Designing a minibinder against a NUDIX domain-containing protein

A phenylalanine sits on a strand of our target, a NUDIX domain-containing protein, offering a flat, greasy ring beside a proline-rich stretch of chain. Facing it is a helical minibinder of 64 residues. Every structure and binding effect described here is a computer prediction, with nothing measured.

Target: MINEITLRVYGIVIDPIKGVLVSDEYIRGSFFTKFPGGGLEMGEGTRDCLKREFMEETGVEVEIGEHIYTTDYFQPSAFREGQQFIGIYYKVIVKDSSAFKVANNPFAFQPSDIQDPNGEAESLRWIPLTALSENSVQLPTDKIIVKKILEETLNLS

Starting binder: SMTEDEKEVARMAEELERLEEQLKKKGMTEMQAGIVRYAKKVAKAGNKKVLKQILKELRNELAQ

Structure prediction before any mutation:
Amino acid sequence: MINEITLRVYGIVIDPIKGVLVSDEYIRGSFFTKFPGGGLEMGEGTRDCLKREFMEETGVEVEIGEHIYTTDYFQPSAFREGQQFIGIYYKVIVKDSSAFKVANNPFAFQPSDIQDPNGEAESLRWIPLTALSENSVQLPTDKIIVKKILEETLNLS
Amino acid sequence: SMTEDEKEVARMAEELERLEEQLKKKGMTEMQAGIVRYAKKVAKAGNKKVLKQILKELRNELAQ
Repeated sequence: MINEITLRVYGIVIDPIKGVLVSDEYIRGSFFTKFPGGGLEMGEGTRDCLKREFMEETGVEVEIGEHIYTTDYFQPSAFREGQQFIGIYYKVIVKDSSAFKVANNPFAFQPSDIQDPNGEAESLRWIPLTALSENSVQLPTDKIIVKKILEETLNLS
Repeated sequence: SMTEDEKEVARMAEELERLEEQLKKKGMTEMQAGIVRYAKKVAKAGNKKVLKQILKELRNELAQ
């Protein structure tokens, strides 16, 4: 039974050479490749939320561009029983994409990053657009976003 | 003269090798390769509880 809604805001950073910025995450026993972002807090708008999350996660100041998608079907949360998920996705513009501290491999964690099976860890990575597919991400809403990215890329090339 | 924890981690490391082989046969994804790579680090560090959880995830990946 659903008794809670979580609102989470995510940013899509595209670099013509490096591709799309993703976050490889371990979340209490499971692995996901997701987009950077996080939970909406009381007292902030969705654009301010995303700026805050990018500053917290990356240390990079960003500009929030156009809205891309908001979850428009019933999606149970992958992370909590009884919770419904609403994801809100924006384009994110950065002055210098090299400012992001990224890894070269998926899930580039150290053993010390996850000492408890119920812990969490994250690591940023670029996925080249030529390698991006629906299988690059696991969550249904993120797969919708990948499709939109690939459609836009084909229209722009 | 390994401890019981060391023996269990060794058994799980052997299972990890078998899971890696099976995933490669099915066409191991970049995600799965990353998880396997990390699992090997966890095994070397001896964290039994986290390794057990990662193996559970890899078994689920193989069943997909």

That phenylalanine is target F31, and the proline-rich stretch runs from target N105 to P117. The binder meets them with its second and third helices and the connecting loop. Each trial mutates the current lead, initially the starting binder, and is compared with it.

Q: What does N47H do in the binder's loop?

A: Predicted affinity falls sharply. N47 hydrogen-bonds to the backbone of target Q115, while the histidine variant has no reliable placement on the target. Perhaps the ring cannot reproduce the geometry of the small amide. The mutation is dropped.

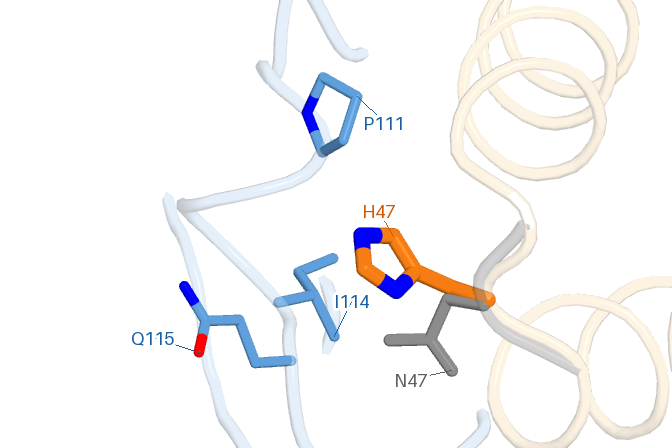
N47H overlaid on the earlier pose near target P111, I114 and Q115, with the old side chain gray, the new one orange and target residues blue. Only one of the repeated predictions is pictured each time, with dashes for its possible hydrogen bonds; a bond that most other predictions lack is treated as absent in the text.

Q: What about E57F, in the third helix?

A: It is predicted to boost binding greatly. The glutamate lies against target F31; the phenylalanine keeps that contact and adds target S30. An aromatic ring probably makes a better neighbor for another ring than a charged group does. The gain comes although binder K41 and Q53 lose hydrogen bonds to the backbone of target F109 and G29, respectively, and binder V50 leaves target D116. This becomes the current lead.

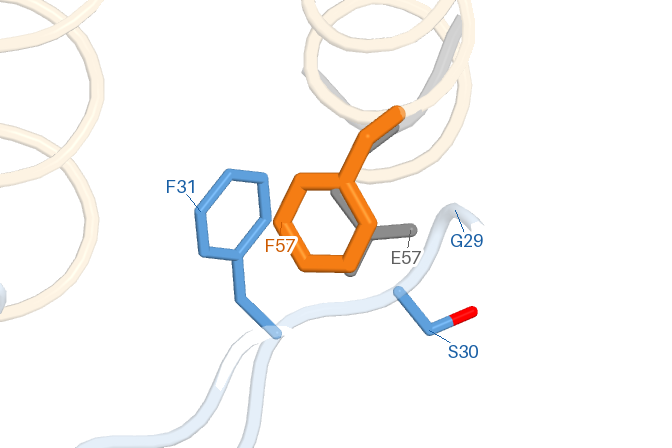
E57F beside target G29, S30 and F31.

Q: How do I35L and K49Y fare together?

A: Predicted affinity decreases steeply. In the current lead, I35 on the second helix rests against target F31 and F107, and K49 on the third lies along target P117. The variant finds no convincing binding position. Leucine's different branching may fit poorly, or tyrosine may be too bulky, but the pair cannot tell us which. Neither is kept.

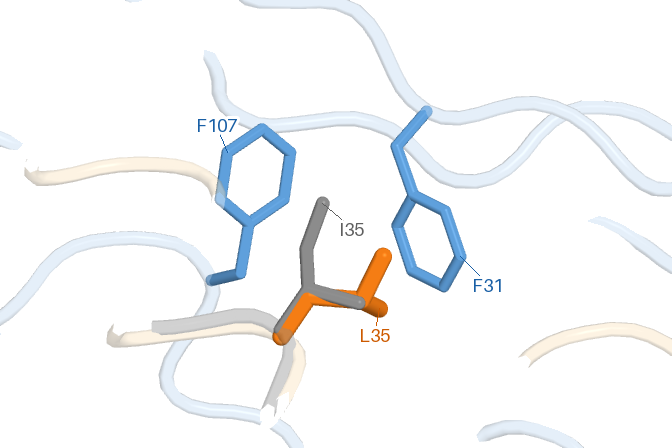
I35L superimposed on the earlier pose, with target F31 and F107.

Q: Suppose we combine K49R with F57K?

A: The pair is predicted to be very harmful, and the model cannot place the variant with confidence. Arginine preserves the positive charge near target P117, whereas lysine replaces the ring against target S30 and F31 with a charged chain. The latter is the likelier culprit on chemical grounds, though it is not isolated here. The current lead stands.

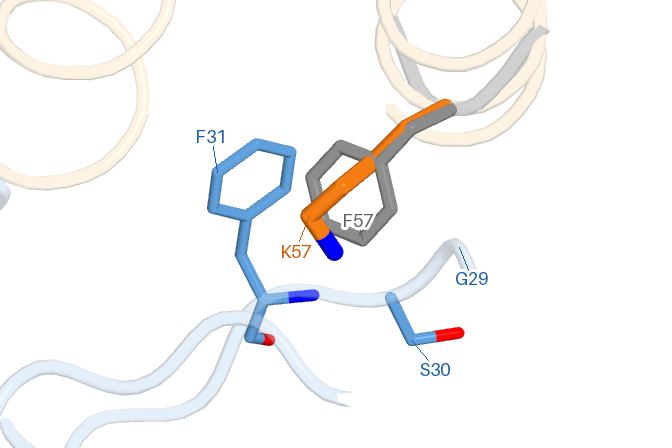
F57K laid onto the earlier pose near target G29, S30 and F31.

Q: What follows from K41S and V50A, in the second and third helices?

A: Predicted affinity drops a long way. K41 leans on target P111, but serine holds no steady contact. V50 covers target I114, Q115 and P117, while alanine touches P111 and I114. The surroundings shift too: binder V42 and N47 pick up target P111 as binder A45 loses it, and binder M31 and Y38 lose target F31 and Q110, respectively. A new hydrogen bond from N47 to target Q115 evidently does not compensate. The shorter side chains may let the binder settle into a poorer fit, and both are discarded.

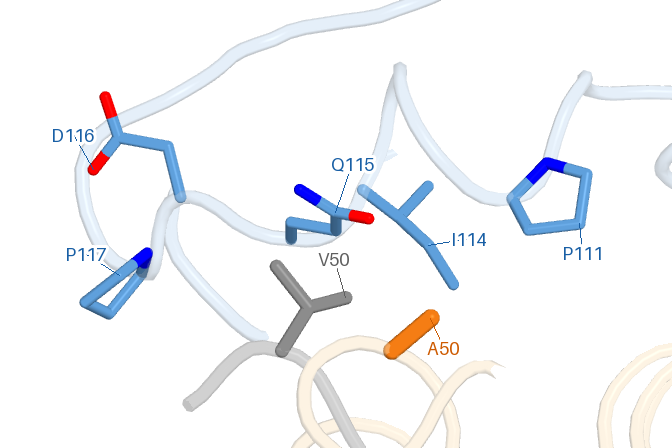
V50A with target P111 and I114 through P117.

Q: And K41Y with V42A, neighbors in the second helix?

A: They are predicted to diminish binding severely, leaving no dependable pose. K41 lies against target P111, which V42 only grazes. A rigid tyrosine could crowd the proline, or alanine could remove support within the binder; the contacts do not decide it. Both are set aside.

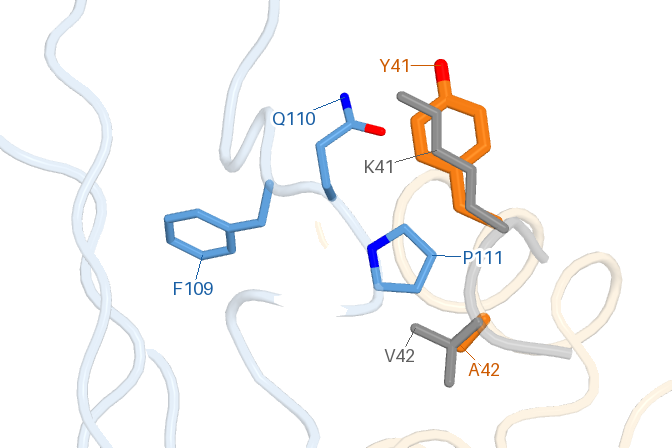
K41Y and V42A near target F109, Q110 and P111.

Q: What happens with I35Y and F57L?

A: The result is a large fall in predicted affinity. Both binder positions normally touch target F31, but this variant's placement is uncertain. Tyrosine may overfill the space by target F31 and F107, while leaclucine at 57, though hydrophobic, lacks a flat ring. The current lead is unchanged.

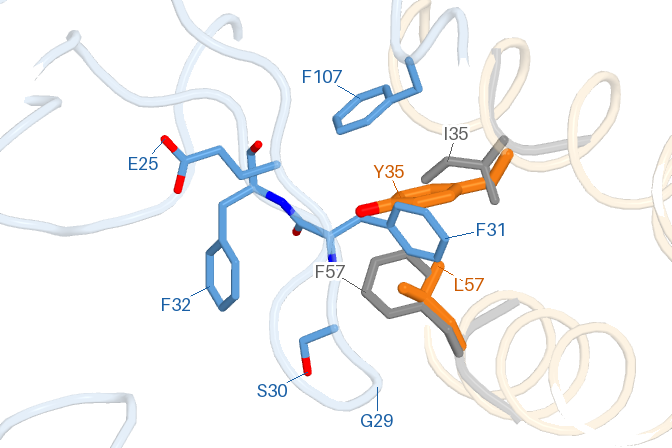
I35Y and F57L overlaid on the earlier pose around target S30, F31, F32 and F107.

Q: What does E30D do in the second helix?

A: It is predicted to be harmless, with no clear benefit. Glutamate and aspartate both just brush target P106. Shortening a side chain at the rim while keeping its charge apparently matters little. E30 stays.

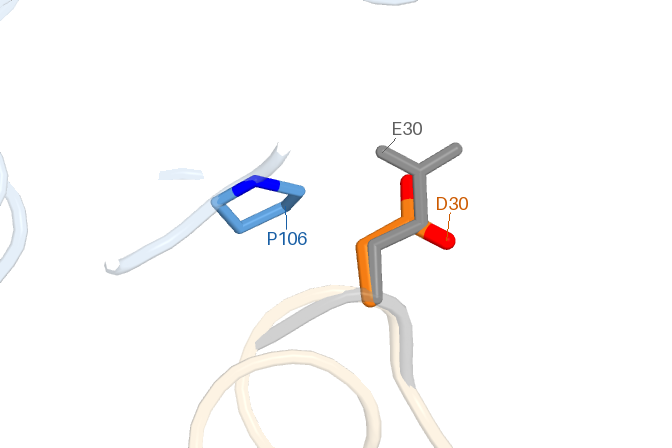
E30D beside target P106.

Q: Where do M31F and Q53A take us?

A: Predicted affinity rises. Binder M31, in the second helix, touches target F31, F107 and Q138; phenylalanine keeps these and reaches target F32 as well. In the third helix, Q53 rests on target G29 and P117, whereas alanine only skims them and target Y26. Binder K41 also regains its hydrogen bond to the target F109 backbone, and binder V50 returns to target D116. Fuller packing among aromatic rings is a plausible cause, but the credit belongs to the pair. Both mutations enter the current lead.

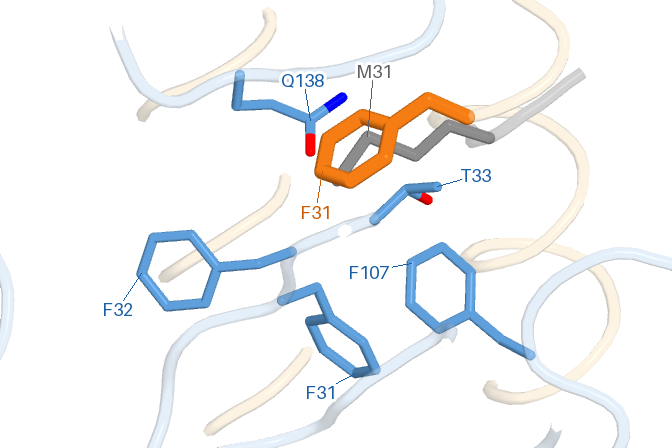
M31F among target F31, F32, F107 and Q138.

Q: How does the second helix take R37H and Y38M?

A: Predicted affinity decreases. R37 reaches target N105, but histidine has no lasting partner. Y38 spans target F31, F109, Q110, P111 and I114 and hydrogen-bonds to the Q110 backbone; methionine retains only F109. Losing the broad ring and its hydroxyl probably contributes, although histidine may share the blame. Neither is adopted.

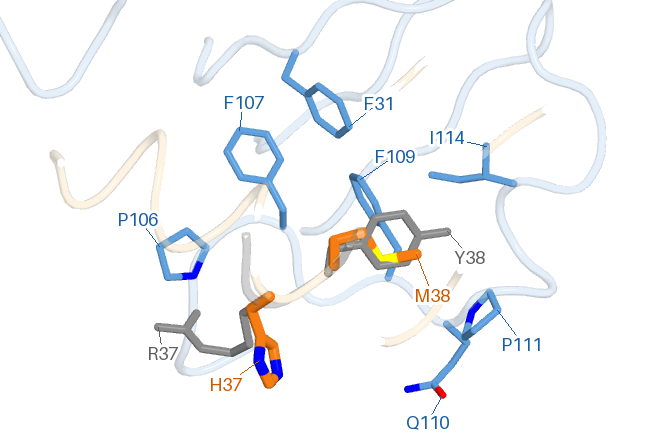
Y38M and R37H near target F31, F109, Q110, P111 and I114.

Q: What of R37K together with K49L?

A: This combination is predicted to diminish binding greatly. Lysine at 37 loses the contact with target N105, and leucine at 49 loses the one with target P117, neither finding a stable replacement. Reach may matter at both positions, though these small contacts hardly explain so large an effect. We keep the current lead.

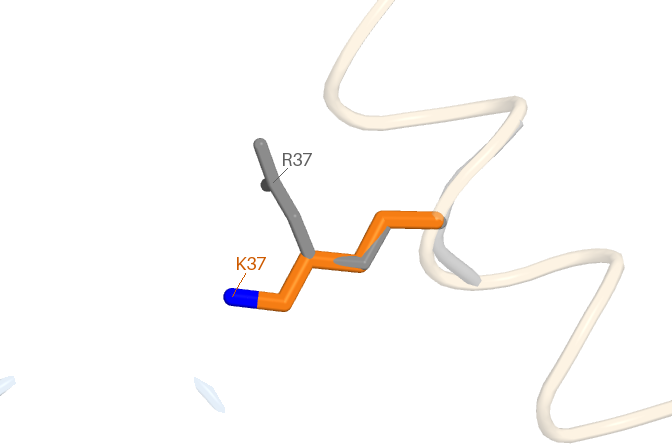
R37K with the old binder laid onto the new pose, where no target residue is near enough to be drawn.

Q: What if the binder takes F31H?

A: Predicted affinity falls steeply. Histidine still touches target F32, F107 and Q138, and even hydrogen-bonds to Q138, but loses target F31. A polar ring seems ill suited to this cluster of phenylalanines, and a new hydrogen bond need not repay lost hydrophobic packing. The binder keeps its phenylalanine.

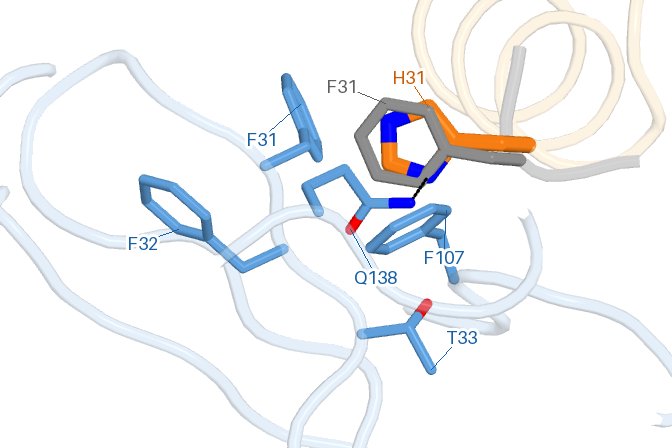
Binder F31H among target F31, F32, F107 and Q138.

Q: How do I35M and Y38L compare with the current lead?

A: They are predicted to be strongly harmful, and no trustworthy complex emerges. Methionine substitutes a flexible chain for the branched one against target F31 and F107. Leucine cannot supply the tyrosine's hydrogen bond to target Q110. Both are hydrophobic, which suggests that greasiness alone is insufficient. The pair is rejected.

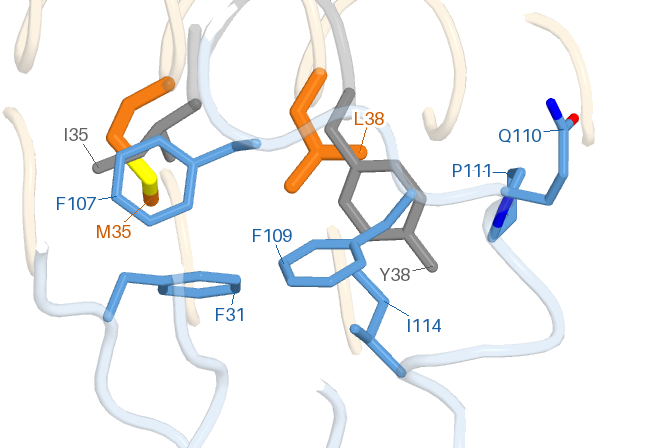
Y38L and I35M near target F31, F107, F109, Q110, P111 and I114.

Q: What comes of F31T and F57V in the binder?

A: Predicted affinity goes down. Threonine keeps target F107 but loses target F31, F32 and Q138, while valine keeps target F31 and loses S30. Smaller side chains presumably cover less of the aromatic patch. The contacts do not explain why this costs less than F31H alone. Both rings stay.

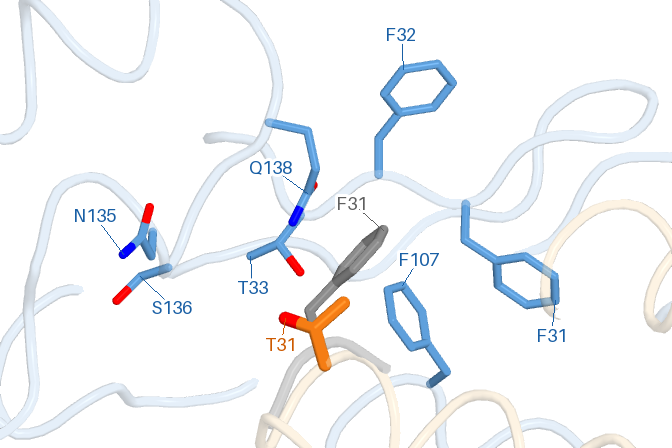
Binder F31T near target F31, F32, F107 and Q138.

Q: What does F57E, restoring the starting residue, do now?

A: It is predicted to diminish binding drastically. The ring against target S30 and F31 is gone, and the variant has no confident placement. This mirrors E57F and supports a preference for an uncharged ring there. Since the starting binder does dock with glutamate, the intervening mutations may increase reliance on that ring. F57 remains.

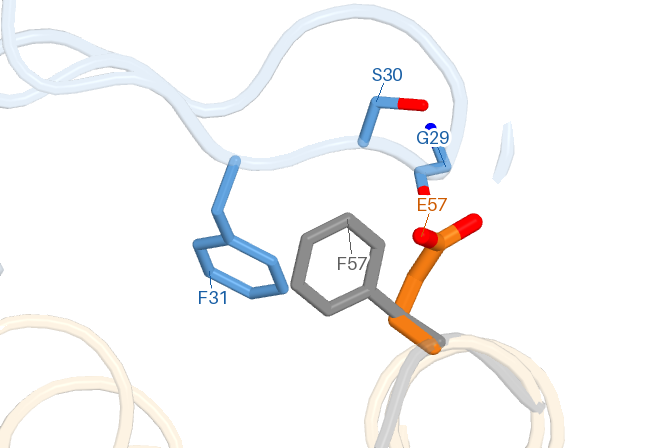
F57E superimposed on the earlier pose beside target G29, S30 and F31.

Q: And I35Y paired with K49L?

A: Predicted affinity decreases sharply, without a credible pose. The isoleucine against target F31 and F107 and the lysine along target P117 are both replaced. Each mutation also appears in another unfavorable pair, but neither is tested alone, so crowding at 35 and lost reach at 49 remain conjectures. Neither is carried forward.

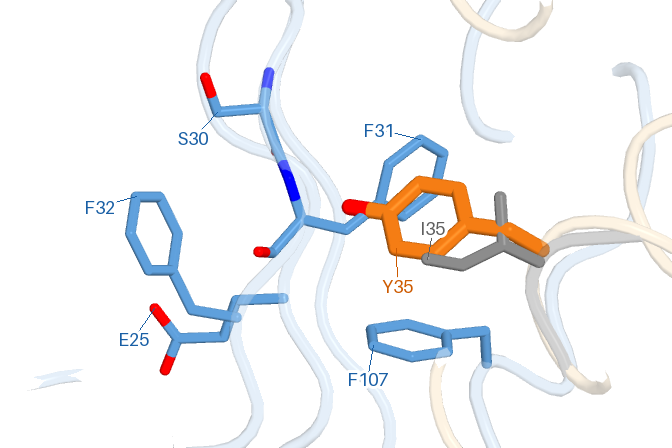
I35Y laid onto the earlier pose near target S30, F31, F32 and F107.

The best design overall carries M31F, Q53A and E57F. Its interface is modelled with confidence, and its predicted affinity is far above that of the starting binder.

Final binder: SMTEDEKEVARMAEELERLEEQLKKKGMTEFQAGIVRYAKKVAKAGNKKVLKAILKFLRNELAQ

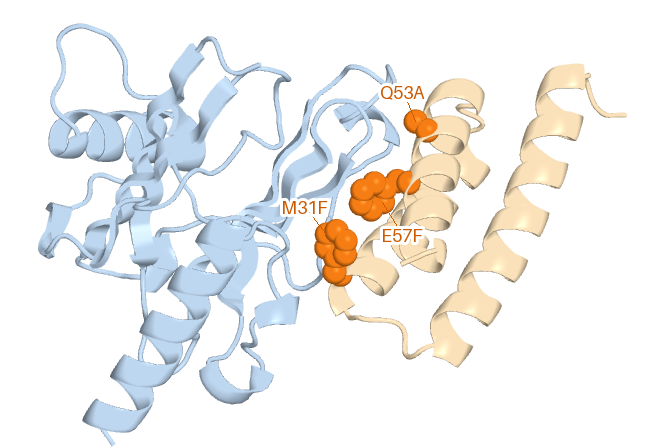
The whole final complex, with the target pale blue, the binder pale orange and side chains that differ from the start as orange spheres.

So what does this target want? The predictions favor hydrophobic packing around target F31, with phenylalanines at binder 31 and 57 and isoleucines at 35 and 54, the latter never varied. They favor a tyrosine at binder 38, bridging that patch and the proline-rich stretch, with K41 and N47 hydrogen-bonding to the target backbone and V50 covering target I114 through P117. Long, basic R37 and K49 are best retained, although the evidence for them, as for I35, Y38, K41 and V50, comes from paired mutations. Binder 30 accepts either acidic residue, and 53 can be alanine alongside binder F31. The predictions argue against charge at binder 57, histidine at 31 or 47, and shrinking the side chains that cover the target's aromatic rings.